The target is an addiction module antidote protein of the HigA family, the antitoxin half of a bacterial toxin-antitoxin pair. The site is a mostly helical surface, with an adjoining loop near the N-terminus, that mixes charged and hydrophobic side chains.

Target sequence: MKMLNELPTVGEVLAEEFLAPLNISQNALAKILGIPQNRLSDIINGKRGITADTDLRLCKYFGLTDGYFAGMQLDFERIKAKRKIQDDLDHIVPLKKQPA

The starting design is a 93-residue minibinder: MTIPLKVVSRAVEVLELFVGNKVPPNFKEIQKKAYEANIRIESNFPDDELAVEAMKVFRQGIKDADKAKNIKETKKVVRKVIKDLEKEMKKAQ

All structures and binding effects here are computed predictions; none has been measured in a lab. The binder meets the target mainly through its first two helices. Each variant is made from the best design so far, which I call the template, and is compared with it.

The first variant is A37R, in binder helix 2, where Ala37 makes no consistent contact with the target. The predicted result is a large gain in affinity. Arg37 lies against target Pro8 and Glu17 and forms salt bridges with Glu12, Glu16 and Glu17, while binder Ile30 picks up target Ala20. A long, positive side chain probably suits this spot because it reaches an acidic cluster that alanine leaves unused. A37R joins the template.

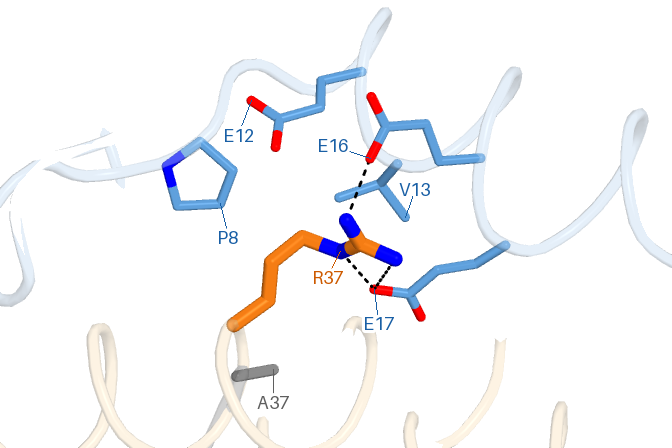
A37R near target Pro8, Glu12, Glu16 and Glu17, with the old side chain in gray, the new one in orange and target residues in blue. Each close-up shows one of several predicted models, with close polar atoms joined by dashes; a bond that most other predictions lack is treated as absent in the text.

V14F/F18Y changes helix 1, where Val14 touches target Phe18, and the binder's own Phe18 rests on target Glu17, Pro21 and Leu22. The pair is probably a wash for binding. Phe14 adds contact with target Glu17, and Tyr18 hydrogen bonds to that residue's backbone. Elsewhere, binder Lys33 replaces Arg37 in the salt bridge with target Glu16, and binder Ile30 and Ala34 lose contacts. The gains and losses may simply cancel, and the template stays.

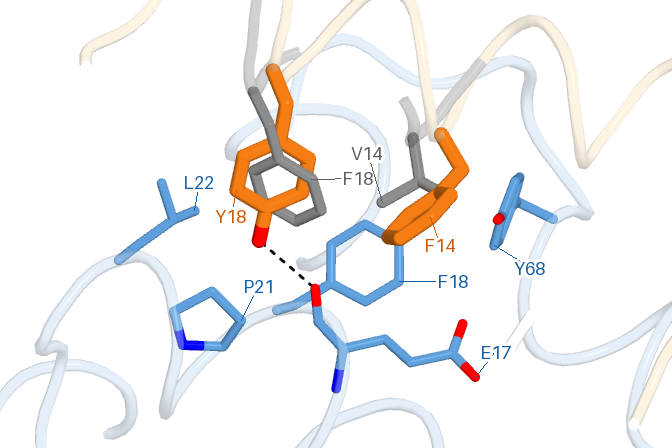
V14F/F18Y beside target Glu17, Phe18, Pro21, Leu22 and Tyr68.

K6R replaces a helix 1 lysine that pairs with target Asp75 and sits near the positive target Arg78. Relative to the template, the edit is likely detrimental to binding. Arg6 has the same charged neighbours, but binder Ile3 comes away from target Asp75 and Ile79, and binder Arg10 loses a hydrogen bond to the backbone of target Tyr68. The bulkier guanidinium group may unsettle this end of the helix even though the charge is conserved.

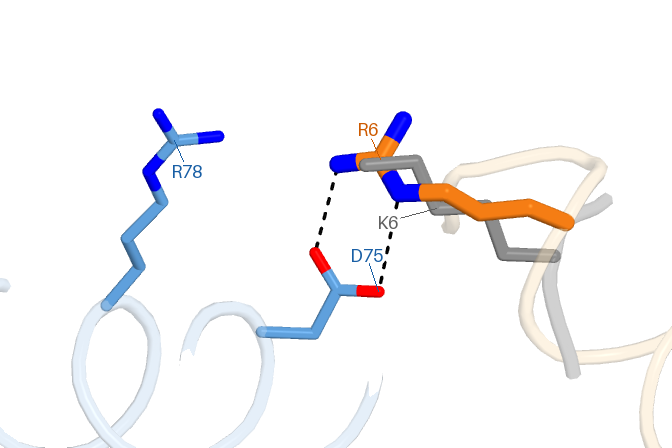
K6R with target Asp75 and Arg78.

F45V alters the loop after helix 2, where Phe45 leans on target Ile79. Compared with the template, this binder shows a large predicted loss of affinity. No reliable bound structure emerges, so there are no new contacts to read. My guess is that valine is too short to replace the ring's packing.

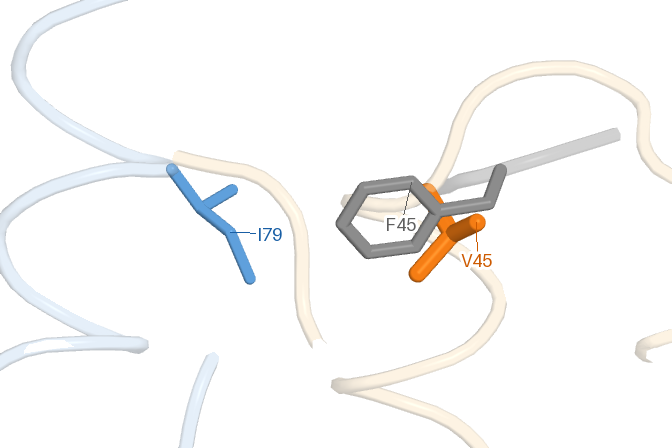
F45V laid onto the earlier design's pose, near target Ile79.

E13D/F18V shortens two helix 1 side chains. Glu13 hydrogen bonds to the side chain and backbone of target Thr65 and touches Tyr68, while binder Phe18 covers target Glu17, Pro21 and Leu22. Once both edits are in, the design is predicted to bind more tightly. Asp13 keeps only target Tyr68, and Val18 keeps Pro21 and Leu22. New packing appears between binder Lys6, Val14 and Leu17 and target Asp75, Glu17 and Leu22, respectively. Smaller side chains may let the helix settle closer, outweighing the lost hydrogen bonds, though neither edit can be credited alone. The template now carries E13D/F18V/A37R.

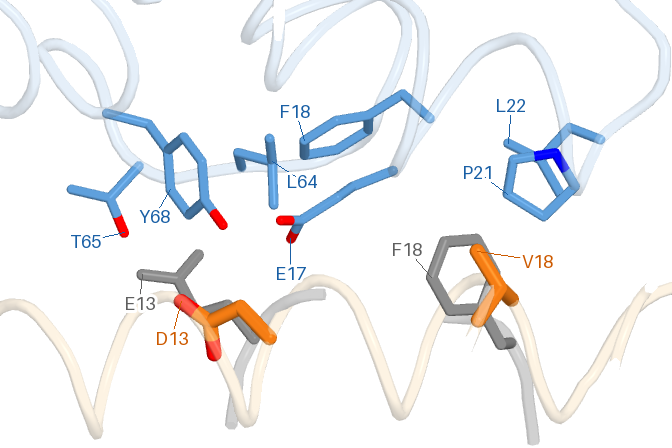
E13D/F18V with target Glu17, Pro21, Leu22, Thr65 and Tyr68.

A34H enlarges a helix 2 alanine that touches target Glu17. The binder bearing it is expected to stick about as well as the template. His34 adds a hydrogen bond to that glutamate, but binder Asp13 loses target Tyr68. The new bond may only repay the cost of taking polar groups out of water, and Ala34 is retained.

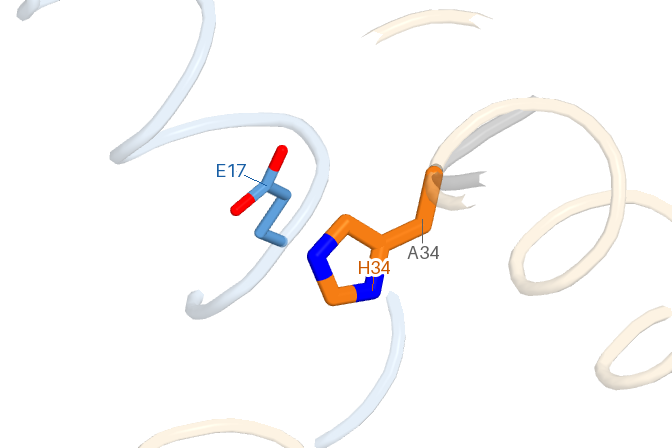
A34H next to target Glu17.

L17Y swaps the helix 1 leucine that nestles among target Phe18, Leu22 and Phe62. The prediction is a large loss of affinity. Tyr17 still meets target Leu22 and Phe62 but misses Phe18, and binder Arg37 loses its salt bridge to target Glu12. A rigid ring with a polar tip probably fits this hydrophobic patch less well than leucine does.

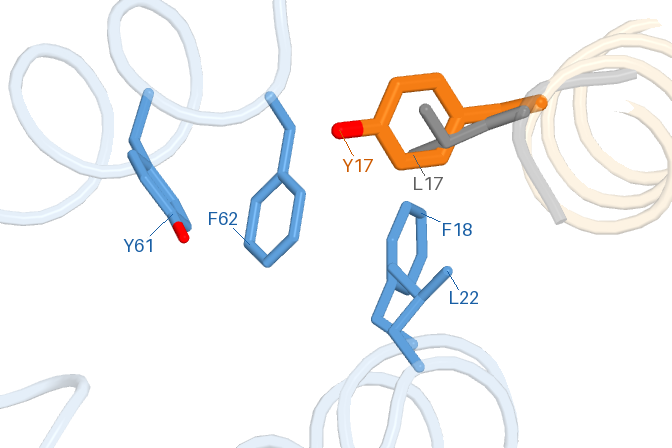
L17Y among target Phe18, Leu22, Tyr61 and Phe62.

R10H/R37L edits both helices. In helix 1, Arg10 lies on target Tyr68 and Met72, hydrogen bonds with Tyr68 and pairs with Asp75; in helix 2, Arg37 engages the target's glutamate cluster. The probable effect on binding is a severe impairment. His10 touches target Phe18, Tyr68 and Met72 and hydrogen bonds to Tyr68, and Leu37 touches target Pro8 and Glu17. Neither makes a salt bridge, which is a plausible cause, though the cost cannot be divided between them.

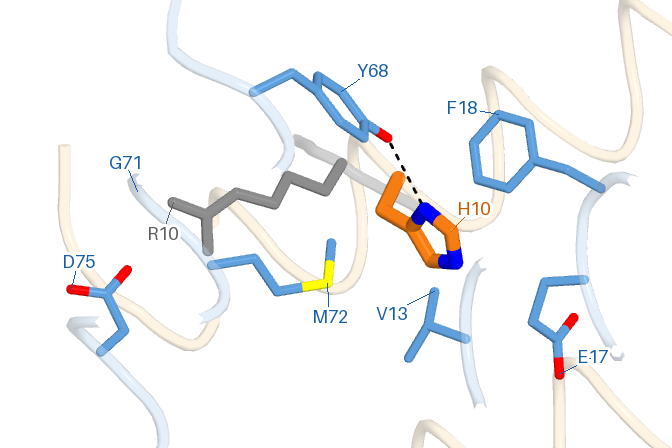
The R10H edit with target Phe18, Tyr68, Met72 and Asp75.

R10Y changes only binder Arg10, the partner of target Tyr68, Met72 and Asp75. It is likely to be very harmful to binding relative to the template. Tyr10 preserves the packing and even hydrogen bonds to target Asp75. That suggests a neutral hydrogen bond is a poor substitute for the charge pair here.

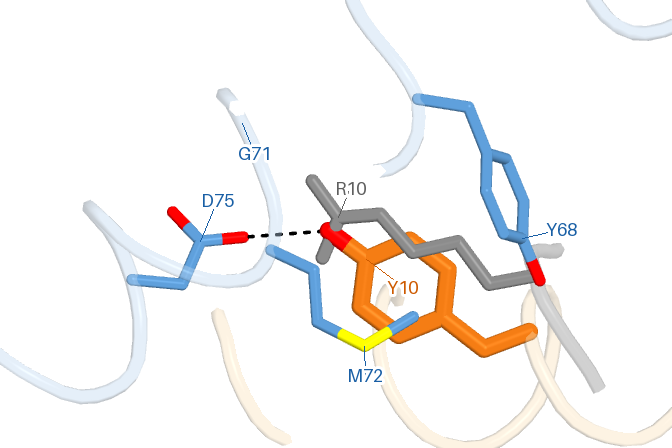
R10Y with target Tyr68, Gly71, Met72 and Asp75.

F45I puts isoleucine in place of the loop phenylalanine that contacts target Ile79. Against the template, the variant shows a steep drop in computed affinity. As with valine, the binder cannot be placed on the target with any confidence. Hydrophobicity alone seems insufficient: the ring's reach may matter, or the loop may tolerate beta-branched residues poorly.

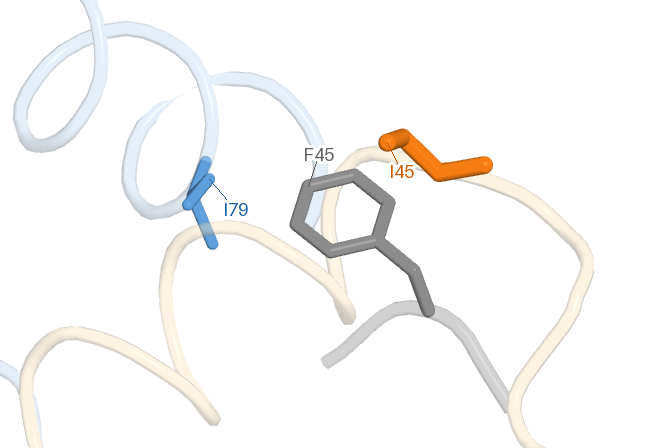
F45I laid onto the earlier design's pose, beside target Ile79.

R40E reverses a charge in helix 2. Arg40 sits near target Lys2, touches Leu4, hydrogen bonds to the Glu6 backbone and pairs with Glu12. With this edit, the design becomes a far weaker binder in the prediction. Glu40 only grazes target Leu4 and Glu6, and binder Arg37 also lets go of target Glu12. Glutamate cannot donate the hydrogen bond, and the nearby acids probably repel it.

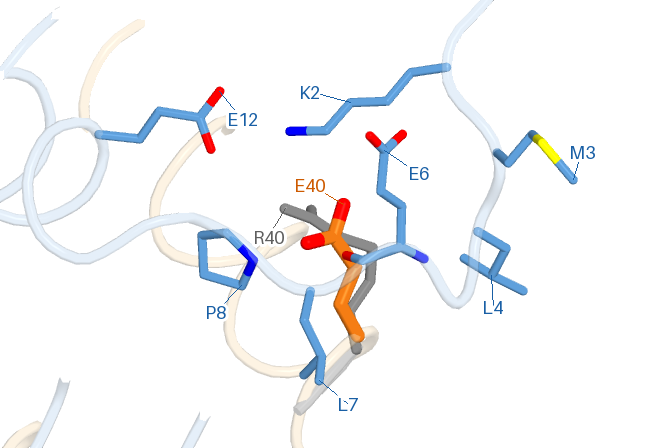
R40E with target Lys2, Leu4, Glu6 and Glu12.

R10V/R37H replaces the binder arginines that pair with target Asp75 and the glutamate cluster, respectively. This binder is expected to stick far less well than the template. Val10 still touches target Tyr68 and Met72, while His37 packs broadly from target Pro8 to Glu17 and hydrogen bonds to Glu12 and Glu17. The salt bridges at both positions are gone, so extra contact apparently does not make up for charge, although either edit could dominate.

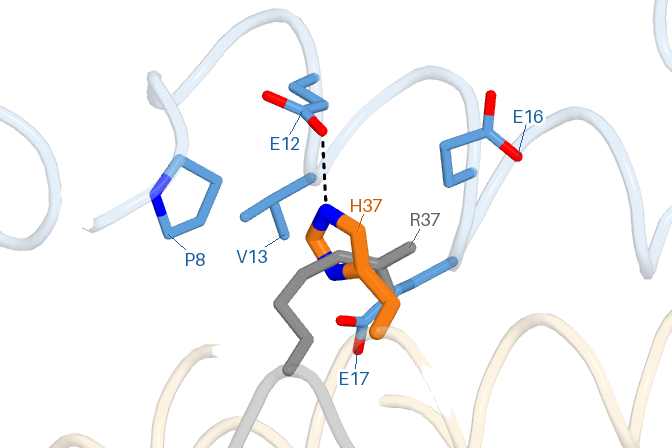
The R37H edit with target Pro8, Glu12, Val13, Glu16 and Glu17.

S43G/N44Q sits at the end of helix 2, where Ser43 brushes target Leu4 and Asn5, and Asn44 touches target Ile79 and hydrogen bonds to Arg83. Predicted affinity falls sharply. The bound arrangement is too uncertain for contacts to explain why. Glycine could fray the helix end, or the longer glutamine could misplace its amide.

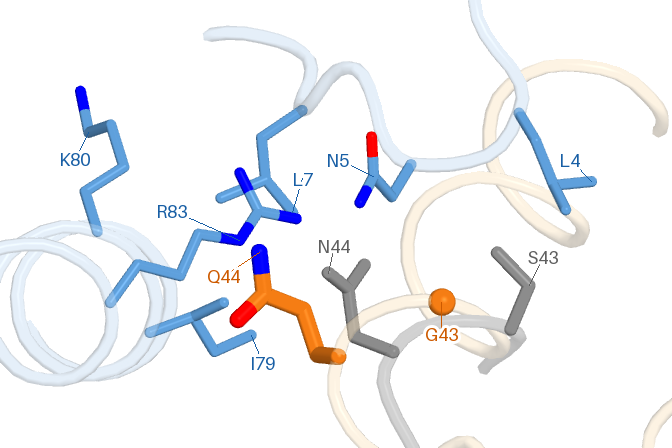
S43G/N44Q laid onto the earlier design's pose, near target Leu4, Asn5, Ile79 and Arg83.

V18H/N38R changes Val18 in helix 1, which rests on target Pro21 and Leu22, and Asn38 in helix 2, which hardly reaches target Glu17. Binding probably comes out about even. His18 hydrogen bonds to the backbone of that glutamate and Arg38 forms a salt bridge with it, but binder positions 17 and 18 both lose target Leu22. Polar gains may be offset by lost hydrophobic packing, and neither edit is carried forward.

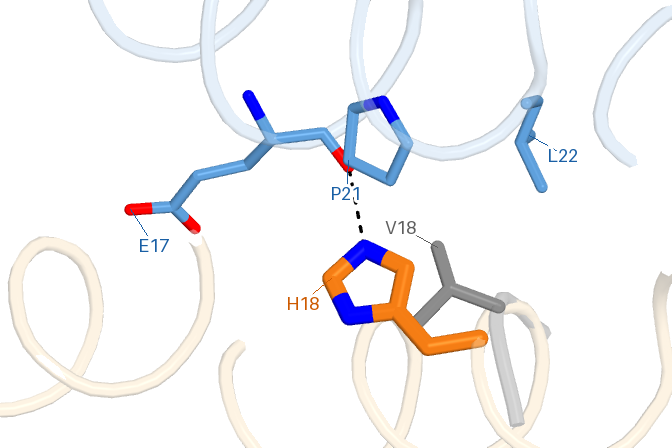
The V18H edit with target Glu17, Pro21 and Leu22.

L17I substitutes an isomer for the binder leucine that contacts target Phe18, Leu22 and Phe62. Relative to the template, it is likely to be strongly detrimental to binding. Ile17 reaches only target Leu64, and binder Ile3 and Lys6 lose packing farther along the helix. Together with the tyrosine result, this suggests that the patch selects for leucine's particular shape.

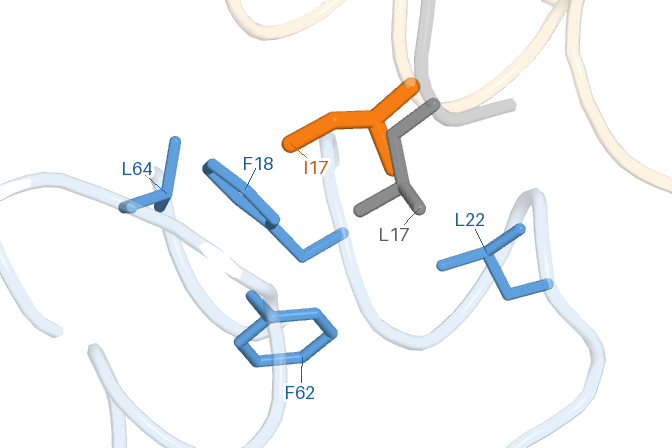
L17I with target Phe18, Leu22, Phe62 and Leu64.

S9A/D13E alters helix 1 at Ser9, which has no lasting target contact, and Asp13, which touches target Tyr68. The variant shows a large loss of modelled affinity compared with the template. Ala9 stays off the interface, while Glu13 regains the hydrogen bonds to target Thr65 and touches Leu64 and Tyr68. Binder Lys6 and Phe27 lose packing on target Asp75 and Pro21, respectively. This fits the idea that a shorter residue 13 seats the helix better, but S9A could contribute, and the contacts do not explain so large a drop.

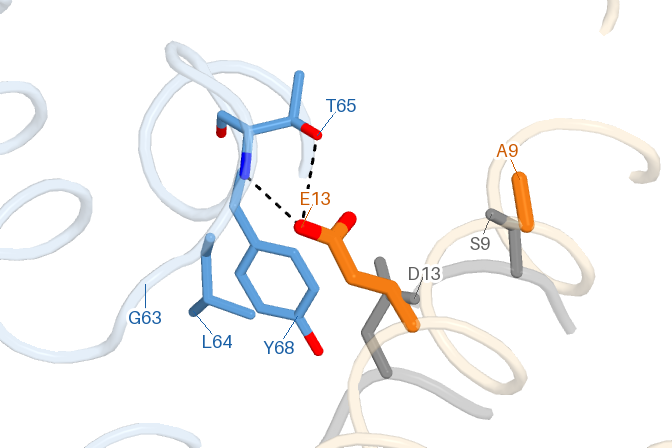
S9A/D13E with target Gly63, Leu64, Thr65 and Tyr68.

P24K changes the loop between the two binder helices, where Pro24 meets target Pro21. Once it is introduced, the design is predicted to be a much weaker binder. The binder shifts on the target, and the Lys24 backbone hydrogen bonds to target Asn23. Binder Arg10 loses its backbone hydrogen bond to target Tyr68 and now reaches Val13, Glu17 and Phe18. Proline's rigidity may be what keeps the loop and helices in register.

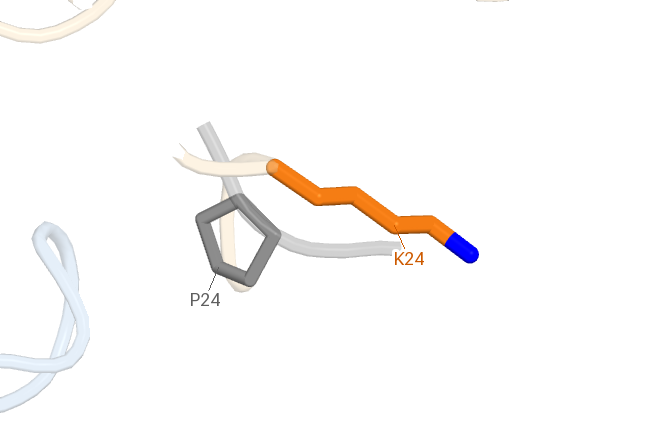
P24K with the old binder laid onto the new pose and no target residue close enough to draw.

R10L puts leucine where binder Arg10 contacts target Tyr68, Met72 and Asp75. The binder bearing it is expected to stick less well than the template. Leu10 keeps the packing and its backbone hydrogen bond with target Tyr68 but loses Met72 and Asp75. Every replacement tried here gives up the salt bridge, making that the likely common cause, though the contacts do not make clear why leucine costs less than tyrosine.

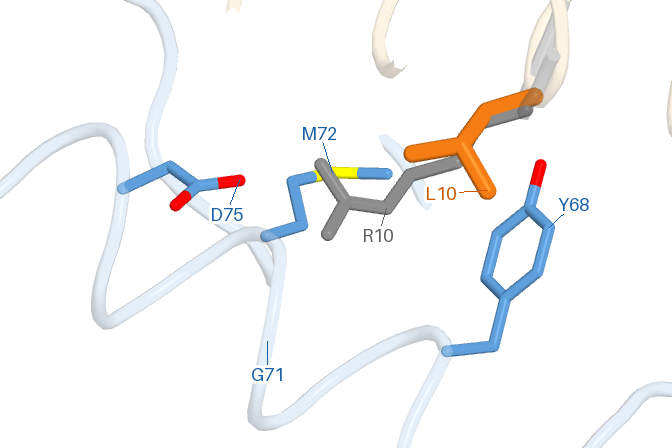
R10L with target Tyr68, Gly71, Met72 and Asp75.

The best design overall is E13D/F18V/A37R, which has a confidently modelled interface and is predicted to bind far better than the start.

Its sequence is: MTIPLKVVSRAVDVLELVVGNKVPPNFKEIQKKAYERNIRIESNFPDDELAVEAMKVFRQGIKDADKAKNIKETKKVVRKVIKDLEKEMKKAQ

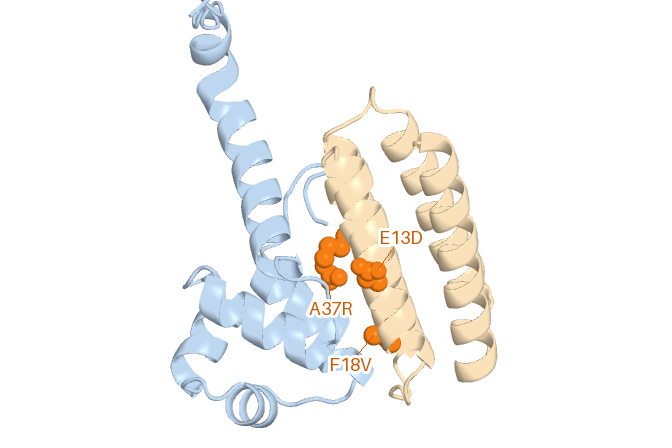
The whole final complex, with the target in pale blue, the binder in pale orange and the side chains changed by E13D/F18V/A37R as orange spheres.

For this target, the predictions favor positive side chains facing its acids: binder Arg37 at target Glu12, Glu16 and Glu17, binder Arg40 at target Glu12 and the N-terminal loop, and binder Arg10 and Lys6 at target Asp75. They also favor specific hydrophobic shapes, with binder Leu17 against target Phe18, Leu22 and Phe62, binder Phe45 on target Ile79, and binder Pro24 on target Pro21. On the binder, the short Asp13 and Val18 are favored as a pair, as is keeping Ser43 with Asn44.

The changes they disfavor are removing or reversing those arginine charges, arginine at binder position 6, tyrosine or isoleucine at 17, lysine at 24 and beta-branched residues at 45. Larger side chains around positions 14, 18, 34 and 38 bring no predicted benefit in the variants tried, so weigh any new hydrogen bond against the packing it displaces.